# Minibinder design against a HutD/Ves family protein

The binder covers a surface of strands and loops on a HutD/Ves family protein from Pseudohalocynthiibacter. Exposed leucine, isoleucine and proline side chains offer nonpolar packing, while aspartates and accessible backbone groups offer polar partners.

Target sequence: MMRIVSSDQFRTSRWKNGGGLTHEIEKEEDSLGLVWRLSVAEVASDGPFSSFPGLTRILTVIDGAGLDLVHADGTINALPLTPVRFSGALPVEGRLIGGKILNFNAIFDEAKVRISVAVLRSSDDFPSDFEACGQFVLYCIAGEMQIEGQCVAPGDAAFFDTNPNRAIISENACALLVMLQKRS

Starting binder, 63 residues: MKLYFLNYELKYDEKKDAYYAVTPAGIKIYLKEEDGKLYAWVDLPGFEKKYELKPETKLVKRR

Computed backbone of the complex, before any changes:
Amino acid sequence: MMRIVSSDQFRTSRWKNGGGLTHEIEKEEDSLGLVWRLSVAEVASDGPFSSFPGLTRILTVIDGAGLDLVHADGTINALPLTPVRFSGALPVEGRLIGGKILNFNAIFDEAKVRISVAVLRSSDDFPSDFEACGQFVLYCIAGEMQIEGQCVAPGDAAFFDTNPNRAIISENACALLVMLQKRS
Amino acid sequence: MKLYFLNYELKYDEKKDAYYAVTPAGIKIYLKEEDGKLYAWVDLPGFEKKYELKPETKLVKRR
């Protein structure tokens, strides 16, 4: 079964430092805390990122020129449409390469779930090795997708409990595929 | 000498008169200097917006 969450349904919060906004798409928690959270963030100025001890973060710039994540041992270059993975405990300062960006975030507990993020440009980009039972999310960045007779437009997220390999991605579409596998 | 944007080696596209990097996902990010400013854009439909880079962000020559 597919469920669409439109961008106007996201939960928006403003950063305490005034440097950005976070639009939460969806999250899962258990009795011990967060399992995973998906969000889109607006980063409008340079500054420190929030710490998420015990969690892993995958960040993908989906609009704008990119973001450098500066830490004690170097810099992670988050170019457009290039997922970067790092520890949520890592103290990082975000430095904009150009102007304001939007980035897609997956924040999760690796002891509880495995998450990967891939960029899809056409229906031929679906990874063949993602056949396990689990949860999938398609986040439309540009263009549109037709899935199970429904249109998924830019800014929308489509959630699946089965492999979405029947999705029709238009020639001009770009999406993120988020693959979530619970650890046993 | 090779030309880099951040840590990506650049290639040159004669038709666009612009340099570009190729990301691990195979996506071209174009770079072009115009009027003393450096601009970047993604080579995908729907992403043709050009982004002015900060003045301190520069192309780098390396061996």

All structures and effects here are computed rather than measured, with each outcome drawn from a comparison of predicted interfaces. Every trial mutates the template, meaning the best binder so far, and is judged against it.

Trial 1. Leu6→Trp: probably a neutral change in predicted binding. In this binder loop, leucine rests against target Asn77 and Leu79. Tryptophan keeps both, reaches target Ala78 and Ile97, and hydrogen-bonds to Asp68. However, binder Asn7 and Thr57 lose their hydrogen bonds to the target, which may cancel the gain. The mutation is dropped.

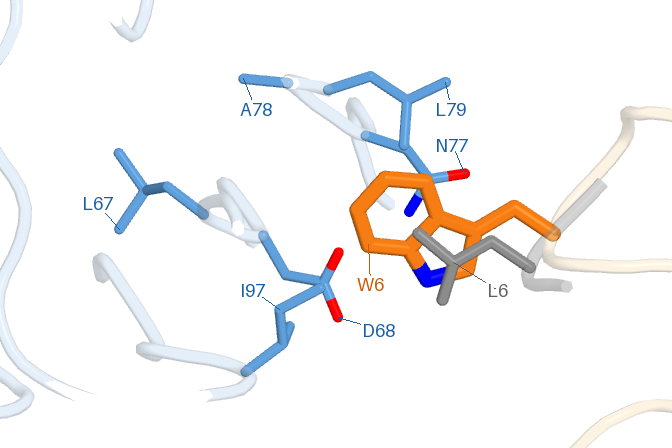
Leu6→Trp near Asp68, Asn77, Leu79 and Ile97, with the old side chain gray, the new one orange and these target residues blue. In every panel, a dashed line is a polar contact in that particular model; the discussion ignores those that don't recur across predictions.

Trial 2. The binder bearing Ile27→Gly and Lys54→Asp is predicted to engage the target far less tightly than the template does. Ile27, on a strand, lies against target Leu81 and Arg121, while Lys54, in a loop, forms a salt bridge with target Asp46. The mutant cannot be placed reliably, so its contacts are unknown. Glycine removes a packing side chain and aspartate could repel Asp46, so either might be responsible. Neither is kept.

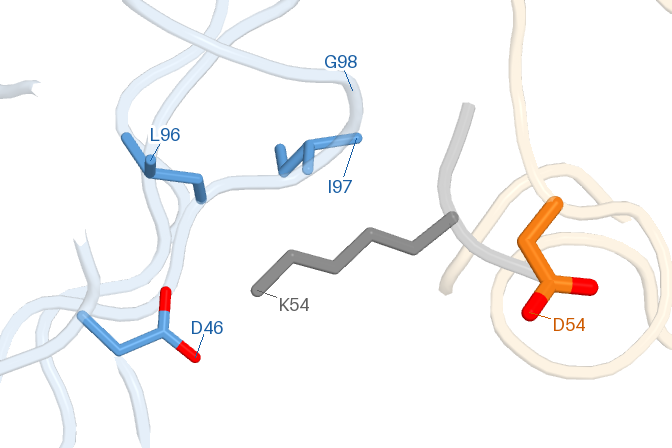
Lys54→Asp with target Asp46, Leu96, Ile97 and Gly98.

Trial 3. Engineered into the template, Phe5→Leu and Tyr51→His preserve modelled binding. Both sit in loops. Leu5 loses the phenylalanine's contact with target Leu79. His51 stays against target Gly64 and Ala65 but lacks the tyrosine's hydrogen bonds to Asp63 and the Gly64 backbone, suggesting that those bonds contribute little. The template stands.

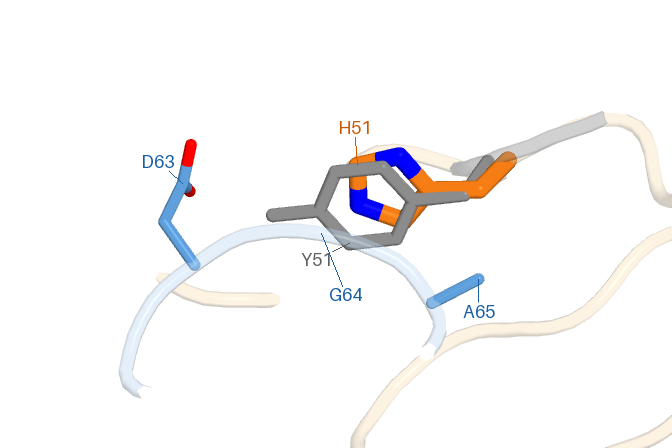
Tyr51→His with target Asp63, Gly64 and Ala65.

Trial 4. Leu6→Lys with Leu53→Asn is expected to weaken binding. Lys6 gains a salt bridge to target Asp68. In the loop at binder position 53, leucine's packing against target Ile97 gives way to a glancing contact, and binder Thr57 also loses its hold on Ile97. Uncovering this nonpolar side chain may cost more than the charge pair returns. The pair is dropped.

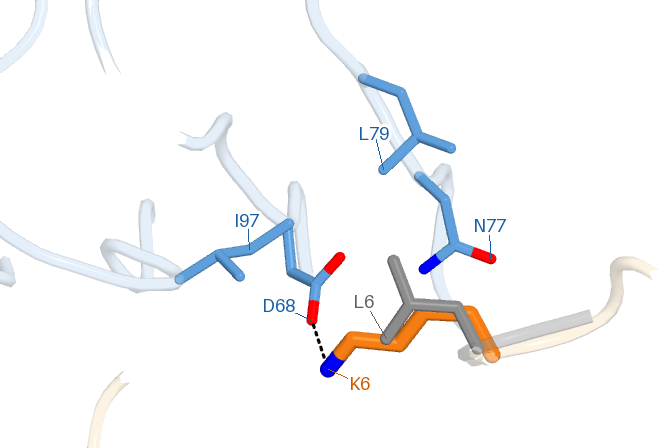
Leu6→Lys with target Asp68, Asn77, Leu79 and Ile97.

Trial 5. Leu6→Lys alone: probably a better binder, as modelled. Lysine gives up target Leu79 but pairs with Asp68 and lies along Asn77 and Ile97, a setting that suits a long chain with a positive tip. Binder Thr57 again loses its hold, which points to Leu53→Asn as the liability in trial 4. Lys6 enters the template.

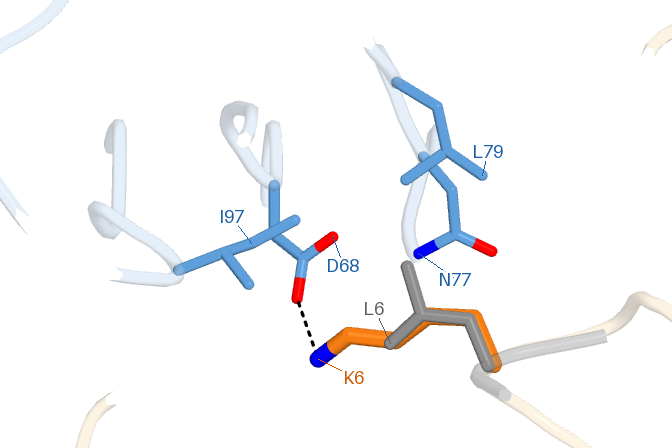
Leu6→Lys beside target Asp68, Asn77, Leu79 and Ile97.

Trial 6. The binder bearing Lys54→Phe is predicted to engage the target about as tightly as the template does. The salt bridge to target Asp46 and the hydrogen bond to the Leu96 backbone disappear, as does binder Leu53's packing. The ring spreads over target Leu96 through Gly99, perhaps compensating, and the backbone-to-backbone hydrogen bond with Ile97 survives. Lys54 stays.

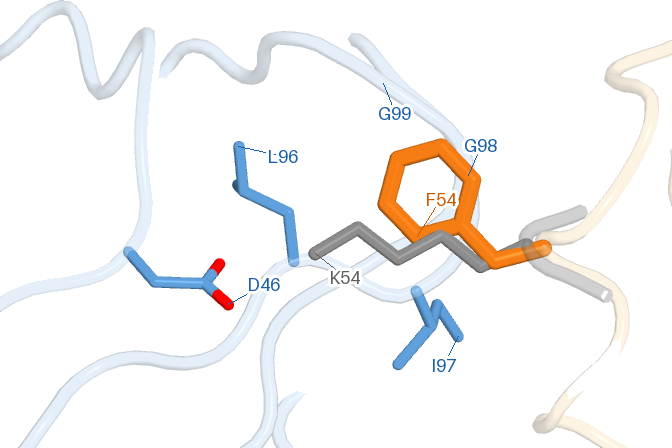
Lys54→Phe with target Asp46 and Leu96 through Gly99.

Trial 7. Introduced into the template, Thr57→Asn tightens predicted binding. Threonine in this loop now only grazes target Ile97, whereas asparagine packs against it and hydrogen-bonds to its backbone. The amide's longer reach plausibly restores the attachment lost when Lys6 arrived. Although binder Phe5 slips off target Leu79, Asn57 is carried forward.

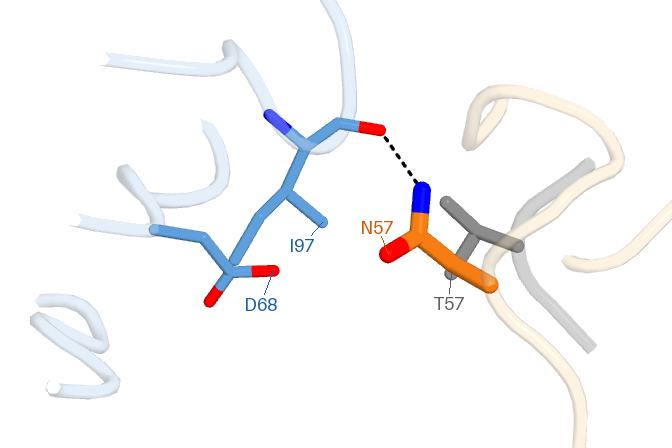
Thr57→Asn with target Asp68 and Ile97.

Trial 8. Lys6→Asn is expected to weaken binding. The shorter, neutral side chain keeps target Asn77 but loses the Asp68 salt bridge and the Ile97 contact. Binder Asn57 also stops packing against Ile97. Polarity alone seems a poor substitute for lysine's charge and length, and Lys6 is retained.

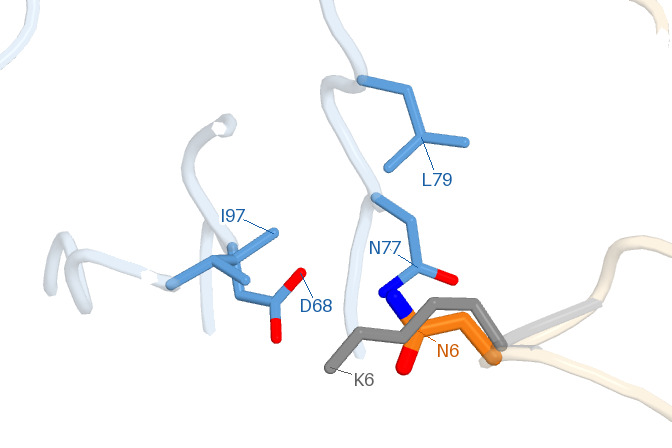
Lys6→Asn with target Asp68, Asn77, Leu79 and Ile97.

Trial 9. Tyr51→Trp: probably neutral for computed binding. In this template, tyrosine simply rests on target Gly64 and Ala65, and tryptophan does the same, so the larger ring finds no new partner. A salt bridge appears between binder Lys49 and target Asp63 without evident benefit. Tyr51 stays.

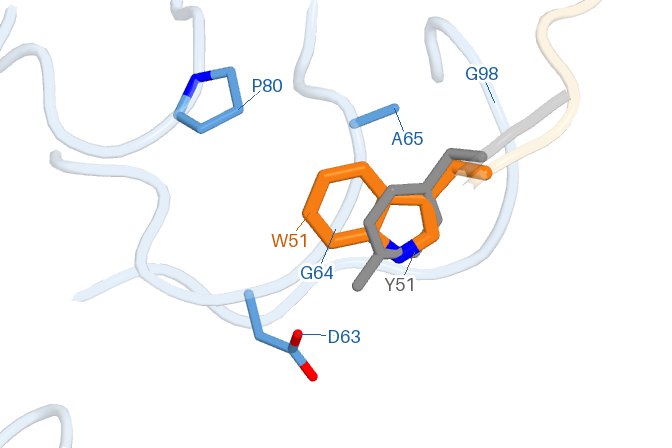
Tyr51→Trp with target Asp63, Gly64 and Ala65.

Trial 10. With Phe47→Ile, the binder is predicted to hold the target about as tightly as the template does. Phenylalanine extends from a loop onto a nonpolar patch of target Leu81, Ile141, Ala142 and Cys174. Isoleucine only brushes the first three, and binder Leu44 leaves target Arg121. The contacts do not explain why these losses are tolerated. The template is unchanged.

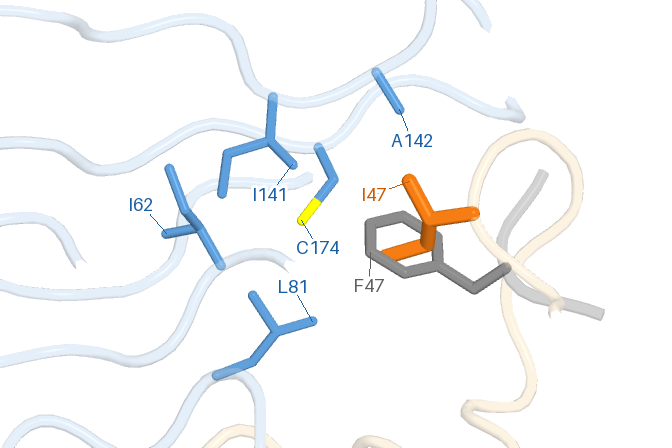
Phe47→Ile with target Leu81, Ile141, Ala142 and Cys174.

Trial 11. Built into the template, Ala25→Trp preserves predicted binding. This loop residue keeps its backbone hydrogen bond to target Arg121, and the indole adds packing against Pro83, Ala118 and Val119. There appears to be room for bulk here but little reward for it, so Ala25 remains.

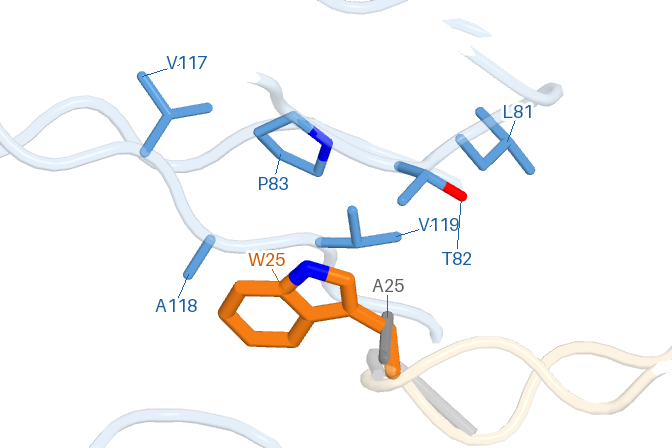
Ala25→Trp with target Pro83, Ala118 and Val119.

Trial 12. Tyr51→Leu is expected to leave binding much as it is. Leucine covers target Gly64 and Ala65 as tyrosine does, while binder Phe47 loses touch with target Cys174. Covering this stretch of small residues apparently needs no aromatic ring. The mutation is not adopted.

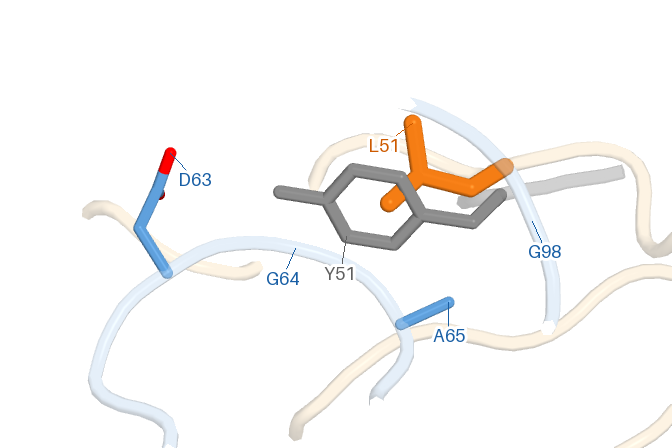
Tyr51→Leu with target Asp63, Gly64 and Ala65.

Trial 13. Glu52→Lys: probably no real change in modelled binding. Either side chain at this loop position only skims target Gly98, and neither forms a salt bridge with the target, which may be why reversing the charge matters little. Binder Phe47 again loses target Cys174. Glu52 stays.

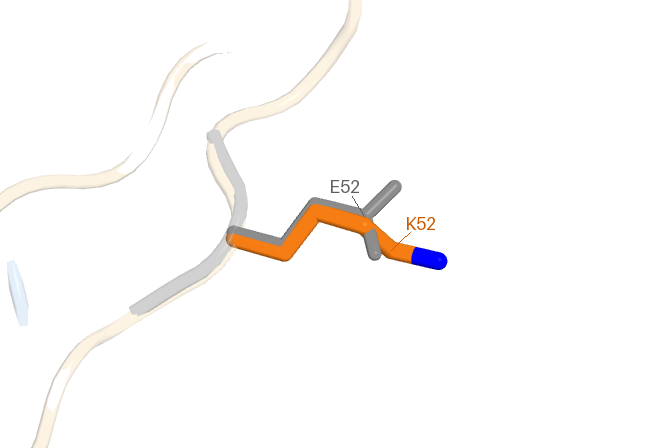
Glu52→Lys, with no target residue near enough to draw.

Trial 14. The binder bearing Glu52→Arg and Leu53→Met is predicted to engage the target less tightly than the template does. Arg52 merely brushes target Gly98 and Gly99, and Met53 still meets Ile97, so the contacts offer no clear cause. Since position 52 tolerates lysine, a poorer fit of the flexible methionine is plausible, but neither mutation is tested alone. Both are dropped.

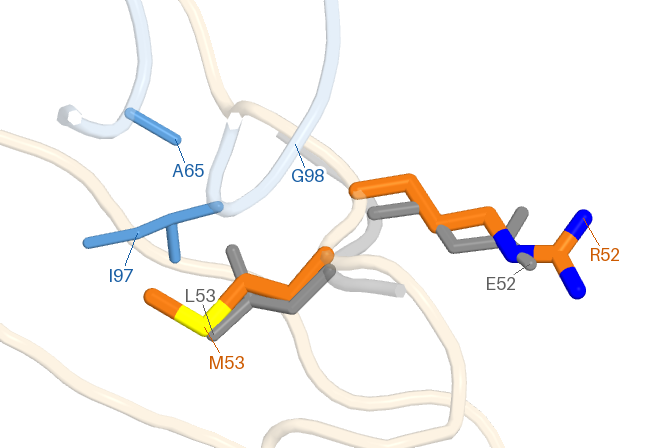
Glu52→Arg and Leu53→Met with target Ala65, Ile97 and Gly98.

Trial 15. Engineered into the template together, Phe5→Trp and Ala40→Ser tighten predicted binding. Tryptophan settles against target Leu79, which phenylalanine only grazes. Ser40, on a strand, lightly touches target Ala65, where alanine has no stable contact. Binder Thr23 also gains packing against target Leu79 and Thr82 and a hydrogen bond to Thr82. Fuller coverage around Leu79 may explain the gain, though the credit cannot be divided. Both mutations are carried forward.

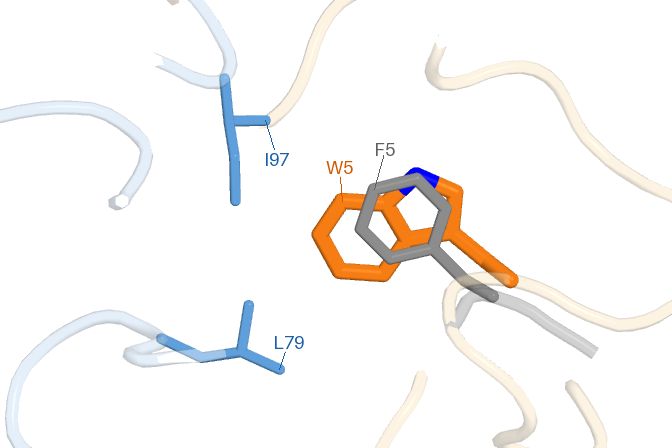
Phe5→Trp with target Leu79 and Ile97.

Trial 16. Phe47→Ala is expected to leave binding about the same. Removing the ring leaves only a faint contact with target Ala142, and binder Pro45 loses target Asn172. Meanwhile, binder Ile27, Leu44 and Lys49 pick up target Val119, Cys174 and Asp63, respectively. These contacts may compensate, and together with trial 10 the result suggests that the ring is dispensable. The template keeps Phe47.

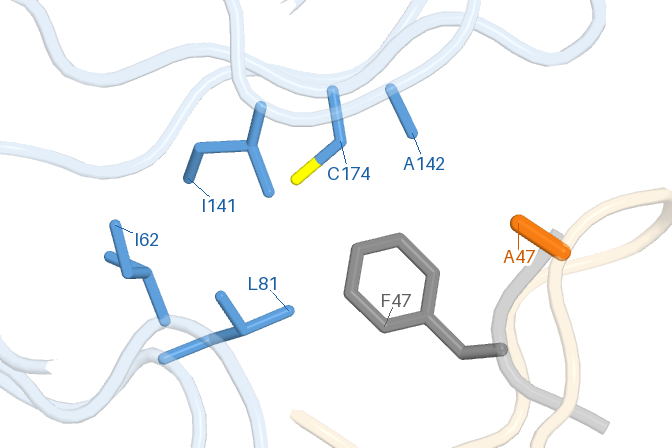
Phe47→Ala with target Leu81, Ile141, Ala142 and Cys174.

Trial 17. Ile27→Phe with Leu53→Trp: probably a far worse binder, by prediction. Phe27 keeps target Leu81 and adds Val119, Arg121 and Cys174, while Trp53 stays on Ile97. Other contacts form too, but binder Lys6 loses target Ile97, and binder Thr23 loses its packing and hydrogen bond with target Thr82. The added bulk may shift the binder away from more useful contacts, with either ring possibly responsible. Neither is kept.

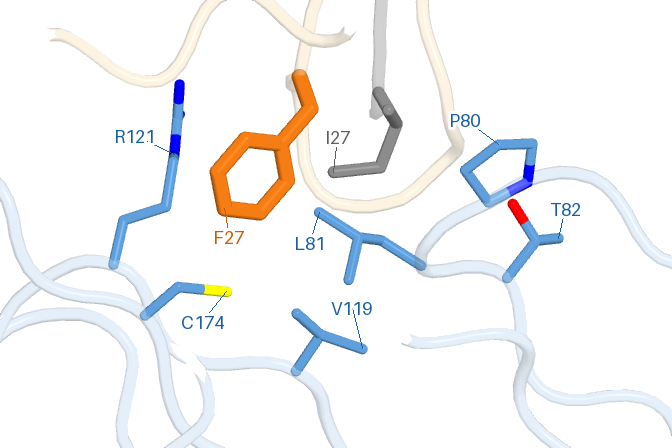
Ile27→Phe with target Leu81, Val119, Arg121 and Cys174.

Trial 18. The binder bearing Ala25→Val is predicted to engage the target about as tightly as the template does. Alanine now sits against target Thr82, and valine's extra methyl groups reach nothing further. Ala25 stays.

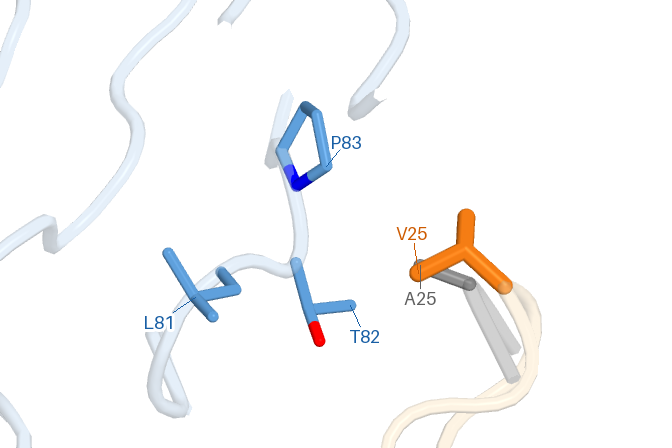
Ala25→Val with target Leu81, Thr82 and Pro83.

The best design overall is the template from trial 15, carrying Phe5→Trp, Leu6→Lys, Ala40→Ser and Thr57→Asn. It is predicted to bind far better than the starting binder, and its interface is modelled with confidence.

Final sequence: MKLYWKNYELKYDEKKDAYYAVTPAGIKIYLKEEDGKLYSWVDLPGFEKKYELKPENKLVKRR

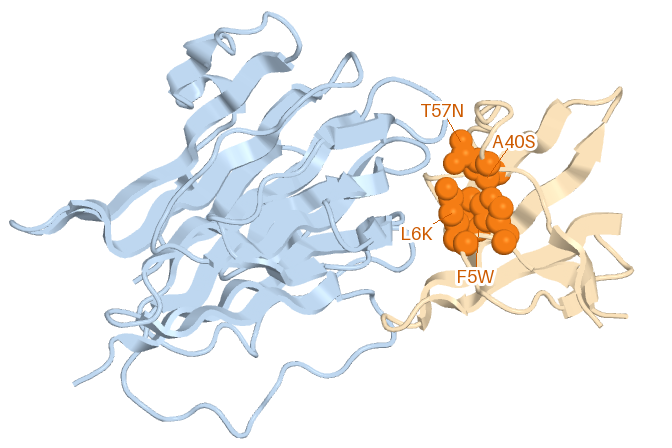
The final complex, with the target pale blue, the binder pale orange and the side chains that differ from the start as orange spheres.

The predictions favor a binder that covers target Leu79 and Ile97 and pairs with the polar groups nearby. That means a long, positive side chain at binder position 6 for target Asp68, an amide at 57 for the Ile97 backbone, and leucine at 53 against Ile97. They also favor tryptophan at 5 over Leu79, tested only together with serine at 40. Binder Tyr8, Thr23, Ile27, Ile29 and Val42 complete the packing along target Leu79 through Thr82, although of these only Ile27 is varied.

Binder positions 25, 47 and 51 accept quite different side chains without predicted gain, as 52 accepts lysine and 54 phenylalanine, so extra contacts alone are a poor guide. The predictions disfavor asparagine at 6 and at 53. They also disfavor Arg52 with Met53 and, most strongly, Gly27 with Asp54 or Phe27 with Trp53. Those pairs leave individual blame uncertain, but they suggest keeping medium-sized, branched nonpolar side chains at 27 and 53 and avoiding a negative charge opposite target Asp46.